A nanobody against a Fic-like C-terminal domain

A glutamate sits in a loop beside a cluster of leucines, the only acidic residue in this binding site. It belongs to the target, a filamentation induced by cAMP (Fic)-like C-terminal domain-containing protein from Gammaproteobacteria. All structures and binding effects described here are computed, and none is measured.

Target sequence, possibly one domain of the protein: MTFPSSQVVTPQVTPQVTPQVGELVKVLDKEMNRQEMQDKLNLSDREHFRLNYLKPALDLELVEMTIPDKPNSSLQKYRLTVLGKQLRSKL

Starting nanobody: QVQLVESGGGLVQAGGSLRLSCAASGSISRYLILGWYRQAPGKQRELVAAITNDGILVYADSVKGRFTLSRDNAKNTVYLQMNSLKPEDTAVYYCNVRGGSSYWGQGTQVTVSS

A model of the two together, with the target as the first chain:
Amino acid sequence: MTFPSSQVVTPQVTPQVTPQVGELVKVLDKEMNRQEMQDKLNLSDREHFRLNYLKPALDLELVEMTIPDKPNSSLQKYRLTVLGKQLRSKL
Amino acid sequence: QVQLVESGGGLVQAGGSLRLSCAASGSISRYLILGWYRQAPGKQRELVAAITNDGILVYADSVKGRFTLSRDNAKNTVYLQMNSLKPEDTAVYYCNVRGGSSYWGQGTQVTVSS
């Protein structure tokens, strides 16, 4: 966890390299859709996964979409970025 | 919003050293990942080095053992010590911070001649 944000107007979740993001980075060893990632992490709650795993990882550019132009595509998959792969090697 | 200003680039002979600095207009301790990227002509921007807020350092394979990333939180500055420079290190080097948002500097040119 980091310090409080300088964004004092609206509270928001400050992205971190948390244990949860770390676990996602560890399991994402190929392109996976959302359900595959949730299954690997043994998570059933889609919104919990999105808010605590996927969104922070995307915001930190550790994970990227394979079809970024169509974020809601049923064909969407996710993969580690170069930064994500290198961070995983240190976890 | 933070502004990042890179400095320390220039022309250096192969085998030489340069130290790049990235001065931030605000606290760098607010960001989760601080890093350096580079872009050579005709190539995509690539990761050089990064540090997480909890101290995990990562380096591209091409610079491992030659480059060292460090930071000085009191000066809100991130550094890249580049030793044993090679012509293939020639690029514009960019500082980047991430933590909810991503901010980039304008870049500083590094040119390594034989």

Numbering is sequential along each chain, not by an antibody scheme. The glutamate, E61, and its neighbours L60 and L62 face the binder, as do the target's T14–V17 loop and a helix bearing L83, Q86, L87 and K90. Every mutation is made in the binder and judged against the template, the best design so far.

1. Carrying I33Q, the binder is predicted to bind worse than the template. I33, in CDR1, rests against the target's L60, L62 and L83. The mutant cannot be placed reliably, but a polar amide is probably a poor partner for these leucines. The starting design remains the template.

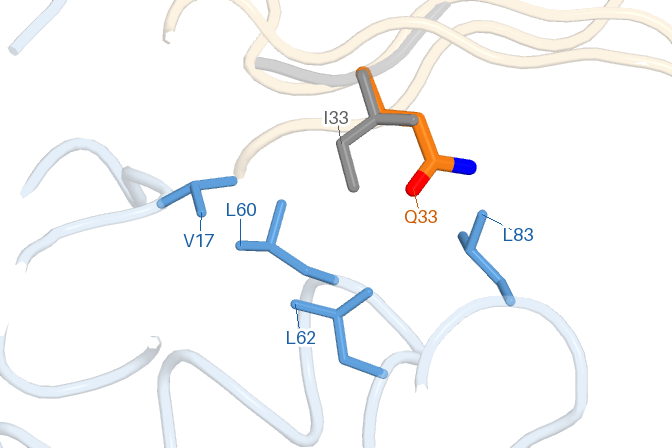
I33Q, overlaid on the template's pose near target V17, L60, L62 and L83, with the old side chain gray, the new one orange and target residues blue. These views use one predicted model apiece and draw its polar contacts as dashes; a bond that most other predictions lack is treated as absent in the text.

2. The R98Y/S102H mutant should, by prediction, bind less avidly than the template. In CDR3, R98 lies against the target's L60 and forms a salt bridge with E61, which S102 only grazes. The mutant's pose is uncertain. Losing the positive charge is a plausible cause, though the histidine may contribute. Neither mutation is kept.

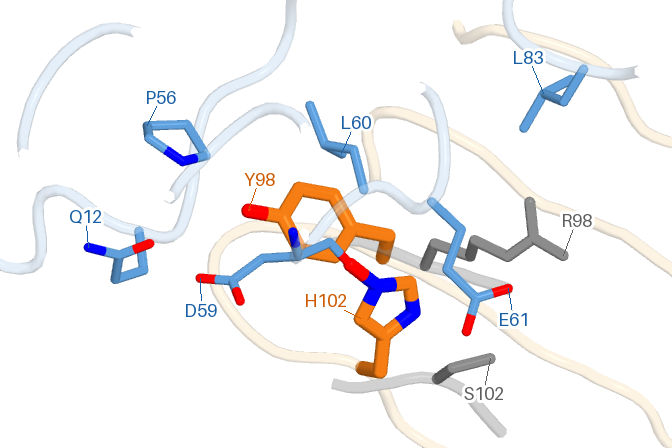
R98Y and S102H, with target residues including D59, L60, E61 and L83.

3. Incorporating T52I and Y59F is expected to boost affinity. In CDR2, T52 only brushes the target's V17 and L87, whereas I52 packs against L87, a natural match of aliphatic side chains. Y59 scarcely reaches the target's Q86, but F59 hydrogen-bonds to it through the binder's backbone, which suggests a shift in position more than a role for the ring. Nearby, binder N53 gains contact with target Q16, and binder V58 leaves L87. The credit cannot be divided, and both mutations enter the template.

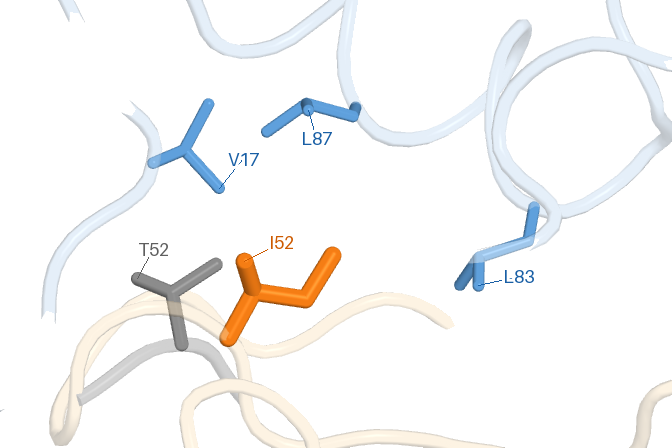
T52I beside target V17, L83 and L87.

4. Within the binder, the L32I/I33T change greatly decreases predicted affinity. In the template, CDR1's L32 touches the target's P15, Q16 and L60, while I33 meets L60 and L83. No dependable pose emerges for the mutant. Threonine, like glutamine earlier, may be too polar for the leucines, but the altered branching at 32 could also matter. The pair is dropped.

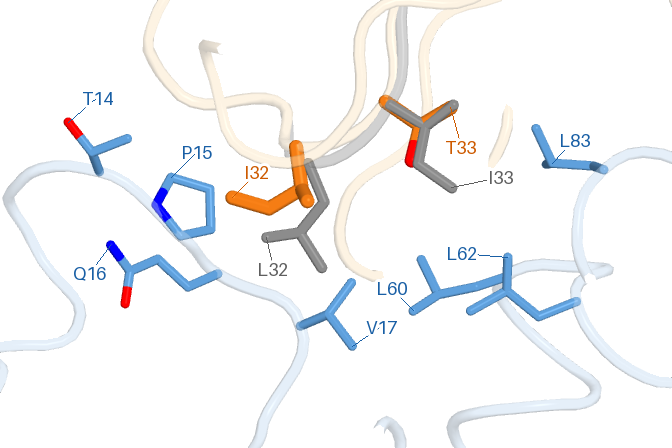
L32I and I33T, overlaid on the template's pose near the target's T14–V17 loop, L60, L62 and L83.

5. For variant I52A/F59H, predicted affinity is far lower than the template's. I52 had covered the target's L87, and the backbone of F59 had bonded to Q86. The new arrangement is unresolved. Alanine is presumably too short to replace that hydrophobic contact, although its effect cannot be separated from the histidine's. The template stands.

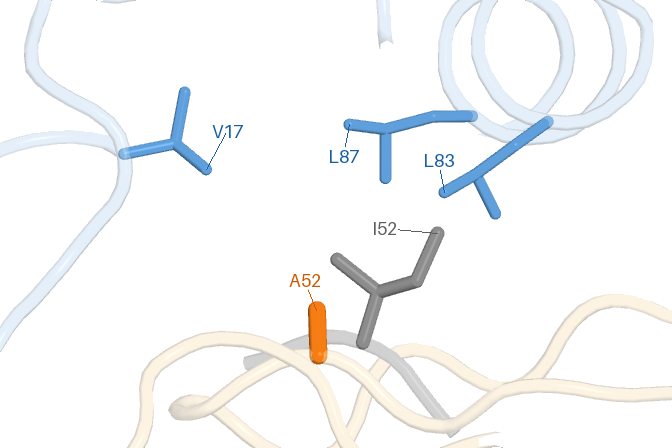
I52A near target V17, L83 and L87.

6. As far as predicted binding goes, S29N with F59P is detrimental. S29, in CDR1, hardly meets the target's T14 and P15, while F59 supplies the backbone bond to Q86. Proline lacks an amide hydrogen and constrains the chain, so it may disrupt that bond, but there is no trustworthy pose to confirm this. Both are discarded.

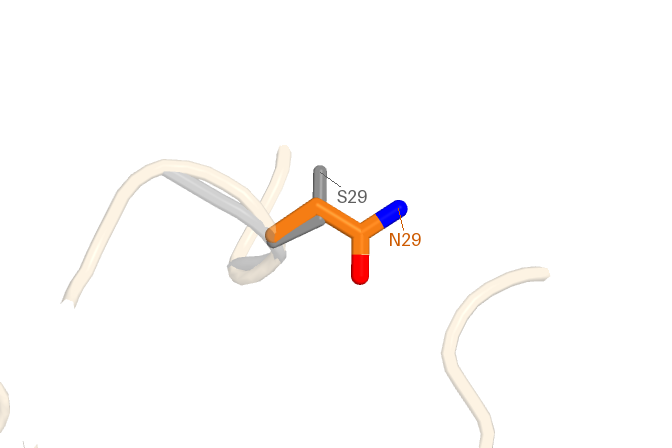
S29N, overlaid on the template's pose, with no target residue close enough to draw.

7. Carrying I52R and N53S, the binder is modelled to bind far worse than the template. Beside the I52 contact with target L87, CDR2's N53 lies along the target's Q16 and V17 and hydrogen-bonds to the V17 backbone. The mutant has no clear placement. Arginine brings charge to a hydrophobic spot and serine may be too short for the hydrogen bond, so either could be responsible. Neither is retained.

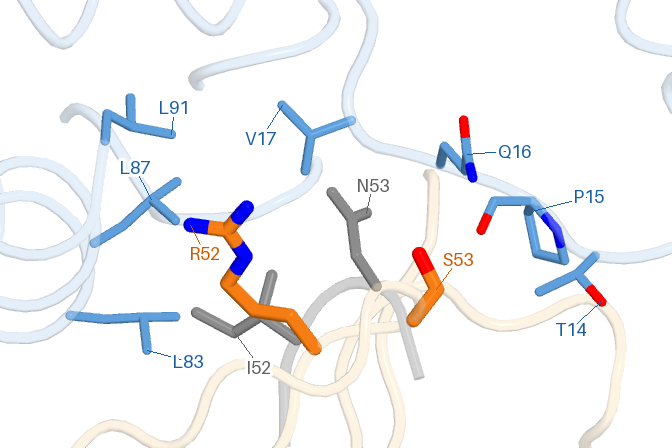
I52R and N53S, overlaid on the template's pose near the target's T14–V17 loop, L83, L87 and L91.

8. The S29I/N53T mutant is expected to bind less avidly than the template. Again a peripheral serine changes together with the asparagine that bonds to the target's V17, and again the pose is doubtful. Threonine keeps a polar group but may lack asparagine's reach, and a cost from I29 cannot be excluded. The template is unchanged.

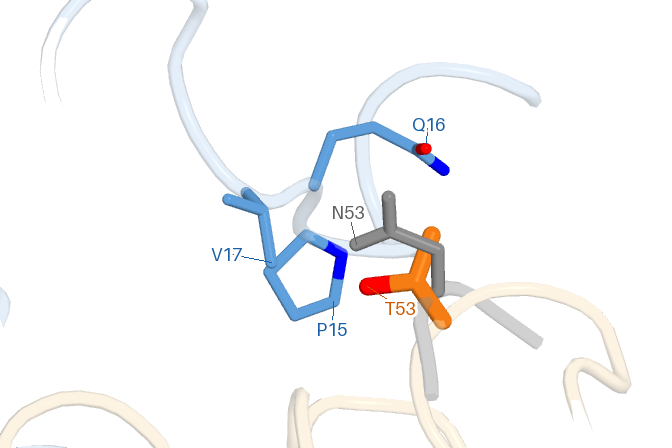
N53T beside target P15, Q16 and V17.

9. Incorporating R98K is predicted to boost affinity greatly. Arginine contacts the target's L60 and E61, with a hydrogen bond to the L60 backbone and a salt bridge to E61. Lysine gives up the hydrogen bond, keeps the salt bridge and the packing, and also reaches L83. Its slimmer chain appears to fit better among the leucines while still delivering a positive charge. This design becomes the template.

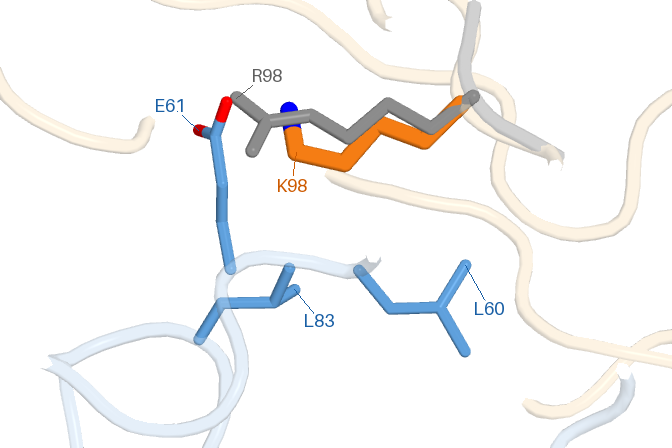
R98K with target L60, E61 and L83, the old binder overlaid on the new pose.

10. Within the binder, the L32V/S102N change greatly increases computed affinity. In the current template, L32 touches the target's P15 and Q16. The smaller V32 adds V17 and L60, perhaps because it lets CDR1 settle closer. Where S102 only skims the target's E61, N102 hydrogen-bonds to it, as suits an amide facing a carboxylate. Either or both may account for the gain, and both are carried forward.

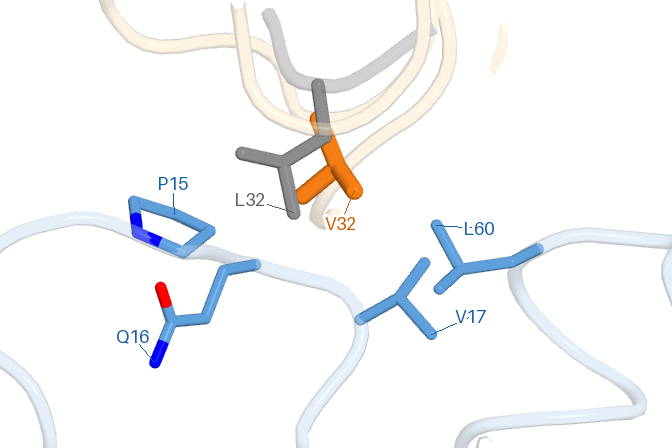
L32V among target P15, Q16, V17 and L60.

11. Variant I56V/F59G has lower predicted affinity than the template. CDR2's I56 spans the target's L87 and K90, but valine reaches only K90. G59 loses the backbone bond to Q86, possibly through added flexibility, and the binder's framework K64 also loses its hydrogen bond to Q86. A new bond from binder N102 to the backbone of target D59 apparently does not compensate. The pair is set aside.

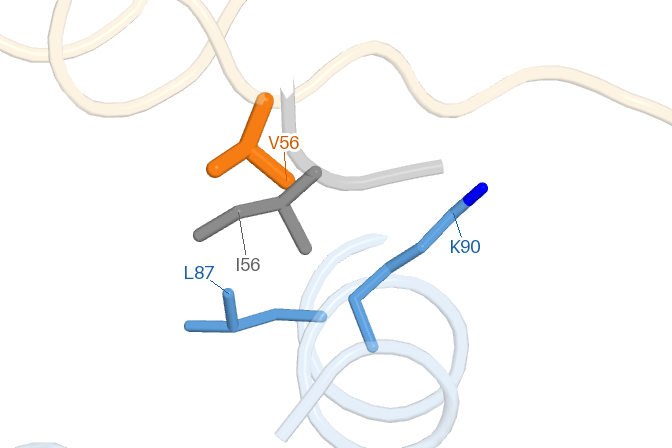
I56V beside target L87 and K90.

12. For binding the target, I33V with I56F is predicted to be detrimental. V33 retains the target's L83 but loses L60 and L62, which isoleucine reaches. F56 keeps L87 and K90 and extends to L91. The lost packing at 33 is the likelier explanation, though phenylalanine is not tested alone. The template keeps both isoleucines.

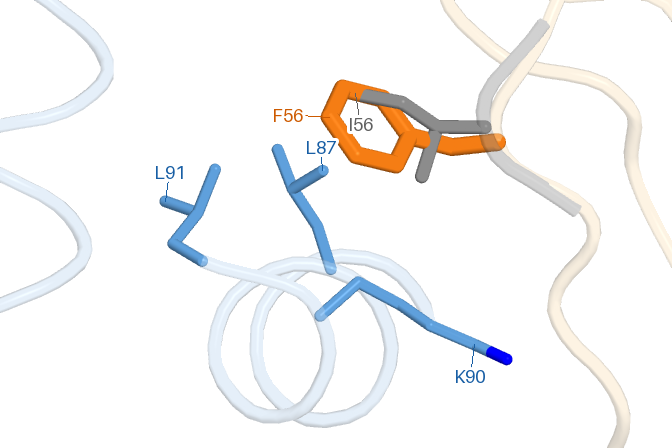
I56F with target L87, K90 and L91.

13. Carrying K98T, the binder is expected to bind worse than the template. Threonine still touches the target's L60, but the E61 salt bridge and the packing against E61 and L83 disappear. The position seems to need length and positive charge, consistent with the earlier tyrosine design. K98 stays.

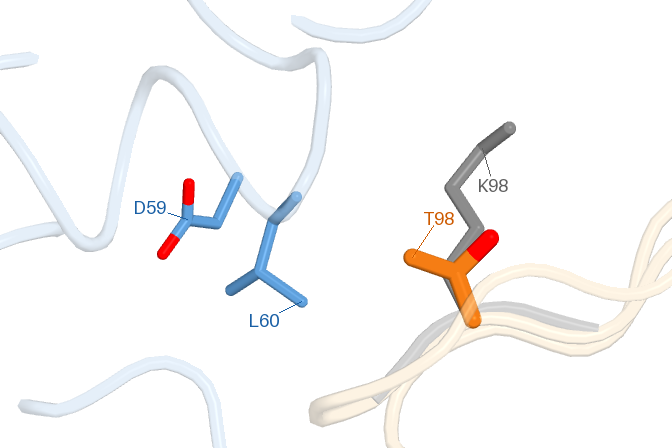
K98T near target D59 and L60, the old binder overlaid on the new pose.

14. The G99T mutant should, by prediction, bind about as well as the template. CDR3's G99 makes only glancing contact with the target's L60, and threonine is just as marginal against P15 and L60. There seems to be room for a small side chain but little for it to grip. The mutation is not adopted.

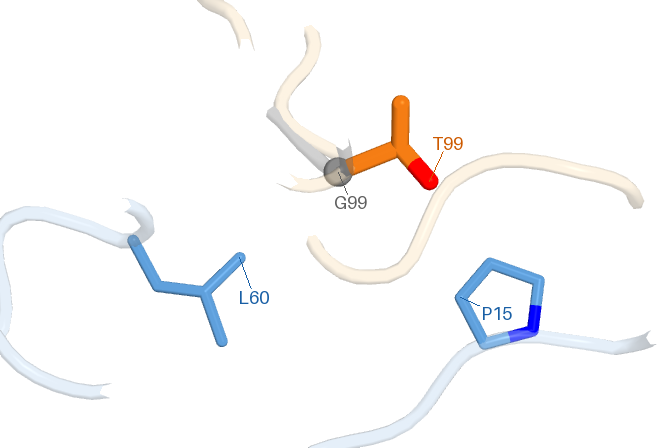
G99T near target P15 and L60.

15. Incorporating L57T and V58I is predicted to reduce affinity. In CDR2, residue 57 keeps its backbone hydrogen bond to the target's K90. Residue 58 still touches Q86 but trades K90 for L87, and the binder's F59 and K64 both lose their bonds to Q86. The pair may nudge this strand out of alignment with the target helix. Neither mutation is kept.

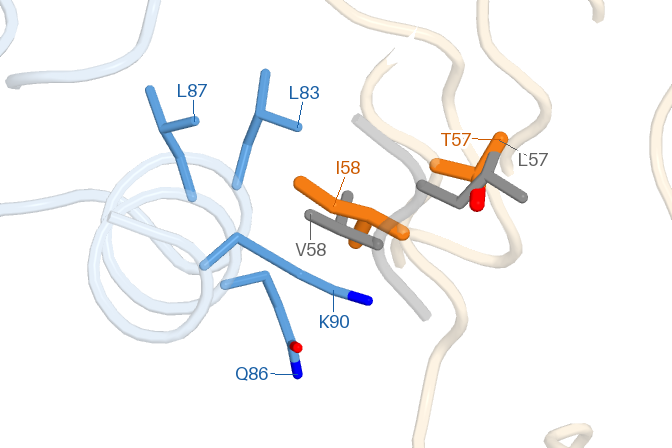
V58I and L57T along target L83, Q86, L87 and K90.

16. Within the binder, the N53M change sharply decreases predicted affinity. Methionine still lies against the target's Q16 and V17, but the hydrogen bond to the V17 backbone is gone, and binder V32 loses its contact with V17. This lone mutation suggests that packing cannot replace the asparagine amide, in keeping with the serine and threonine designs. N53 stays.

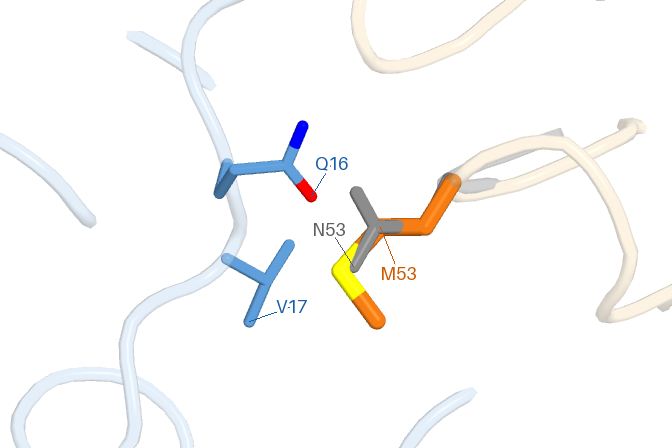
N53M beside target Q16 and V17.

The best design overall is design 10, which carries L32V, T52I, Y59F, R98K and S102N. It is predicted to bind far better than the starting nanobody, and its interface is modelled with confidence.

Final sequence: QVQLVESGGGLVQAGGSLRLSCAASGSISRYVILGWYRQAPGKQRELVAAIINDGILVFADSVKGRFTLSRDNAKNTVYLQMNSLKPEDTAVYYCNVKGGSNYWGQGTQVTVSS

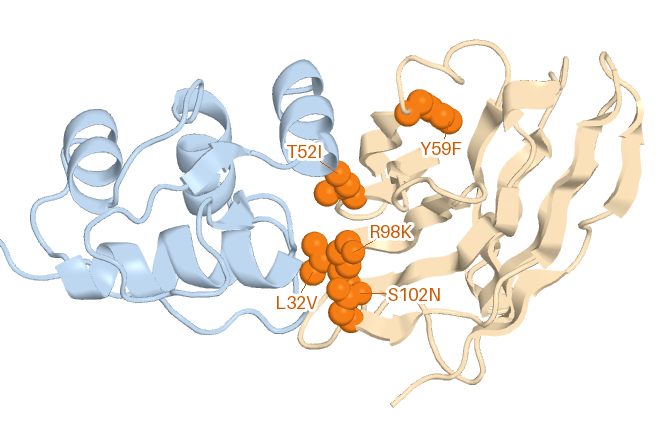
The final complex, with the target pale blue, the binder pale orange and side chains that differ from the start as orange spheres.

The predictions favor a binder that covers the target's leucines with well-fitted aliphatic side chains: I33 against L60, L62 and L83, I52 and I56 against L87, and framework L47 against V82 and L83. A compact V32 bridges the target's P15–V17 stretch and L60. Around this core, they favor specific polar partners. The target's E61 is best served by lysine at 98, with asparagine alongside at 102, and its V17 backbone by asparagine at 53. Along the helix, the binder's backbone at 57 and 59, together with K64, holds the target's K90 and Q86.

The models argue against polar or shorter residues at 33 and 52, removing the charge at 98, replacing N53, and disturbing the strand from 56 to 59. The evidence is firmest at 33, 53 and 98, where single mutations isolate the effect. Elsewhere it rests on pairs, apart from position 99, which appears to accept glycine or threonine about equally.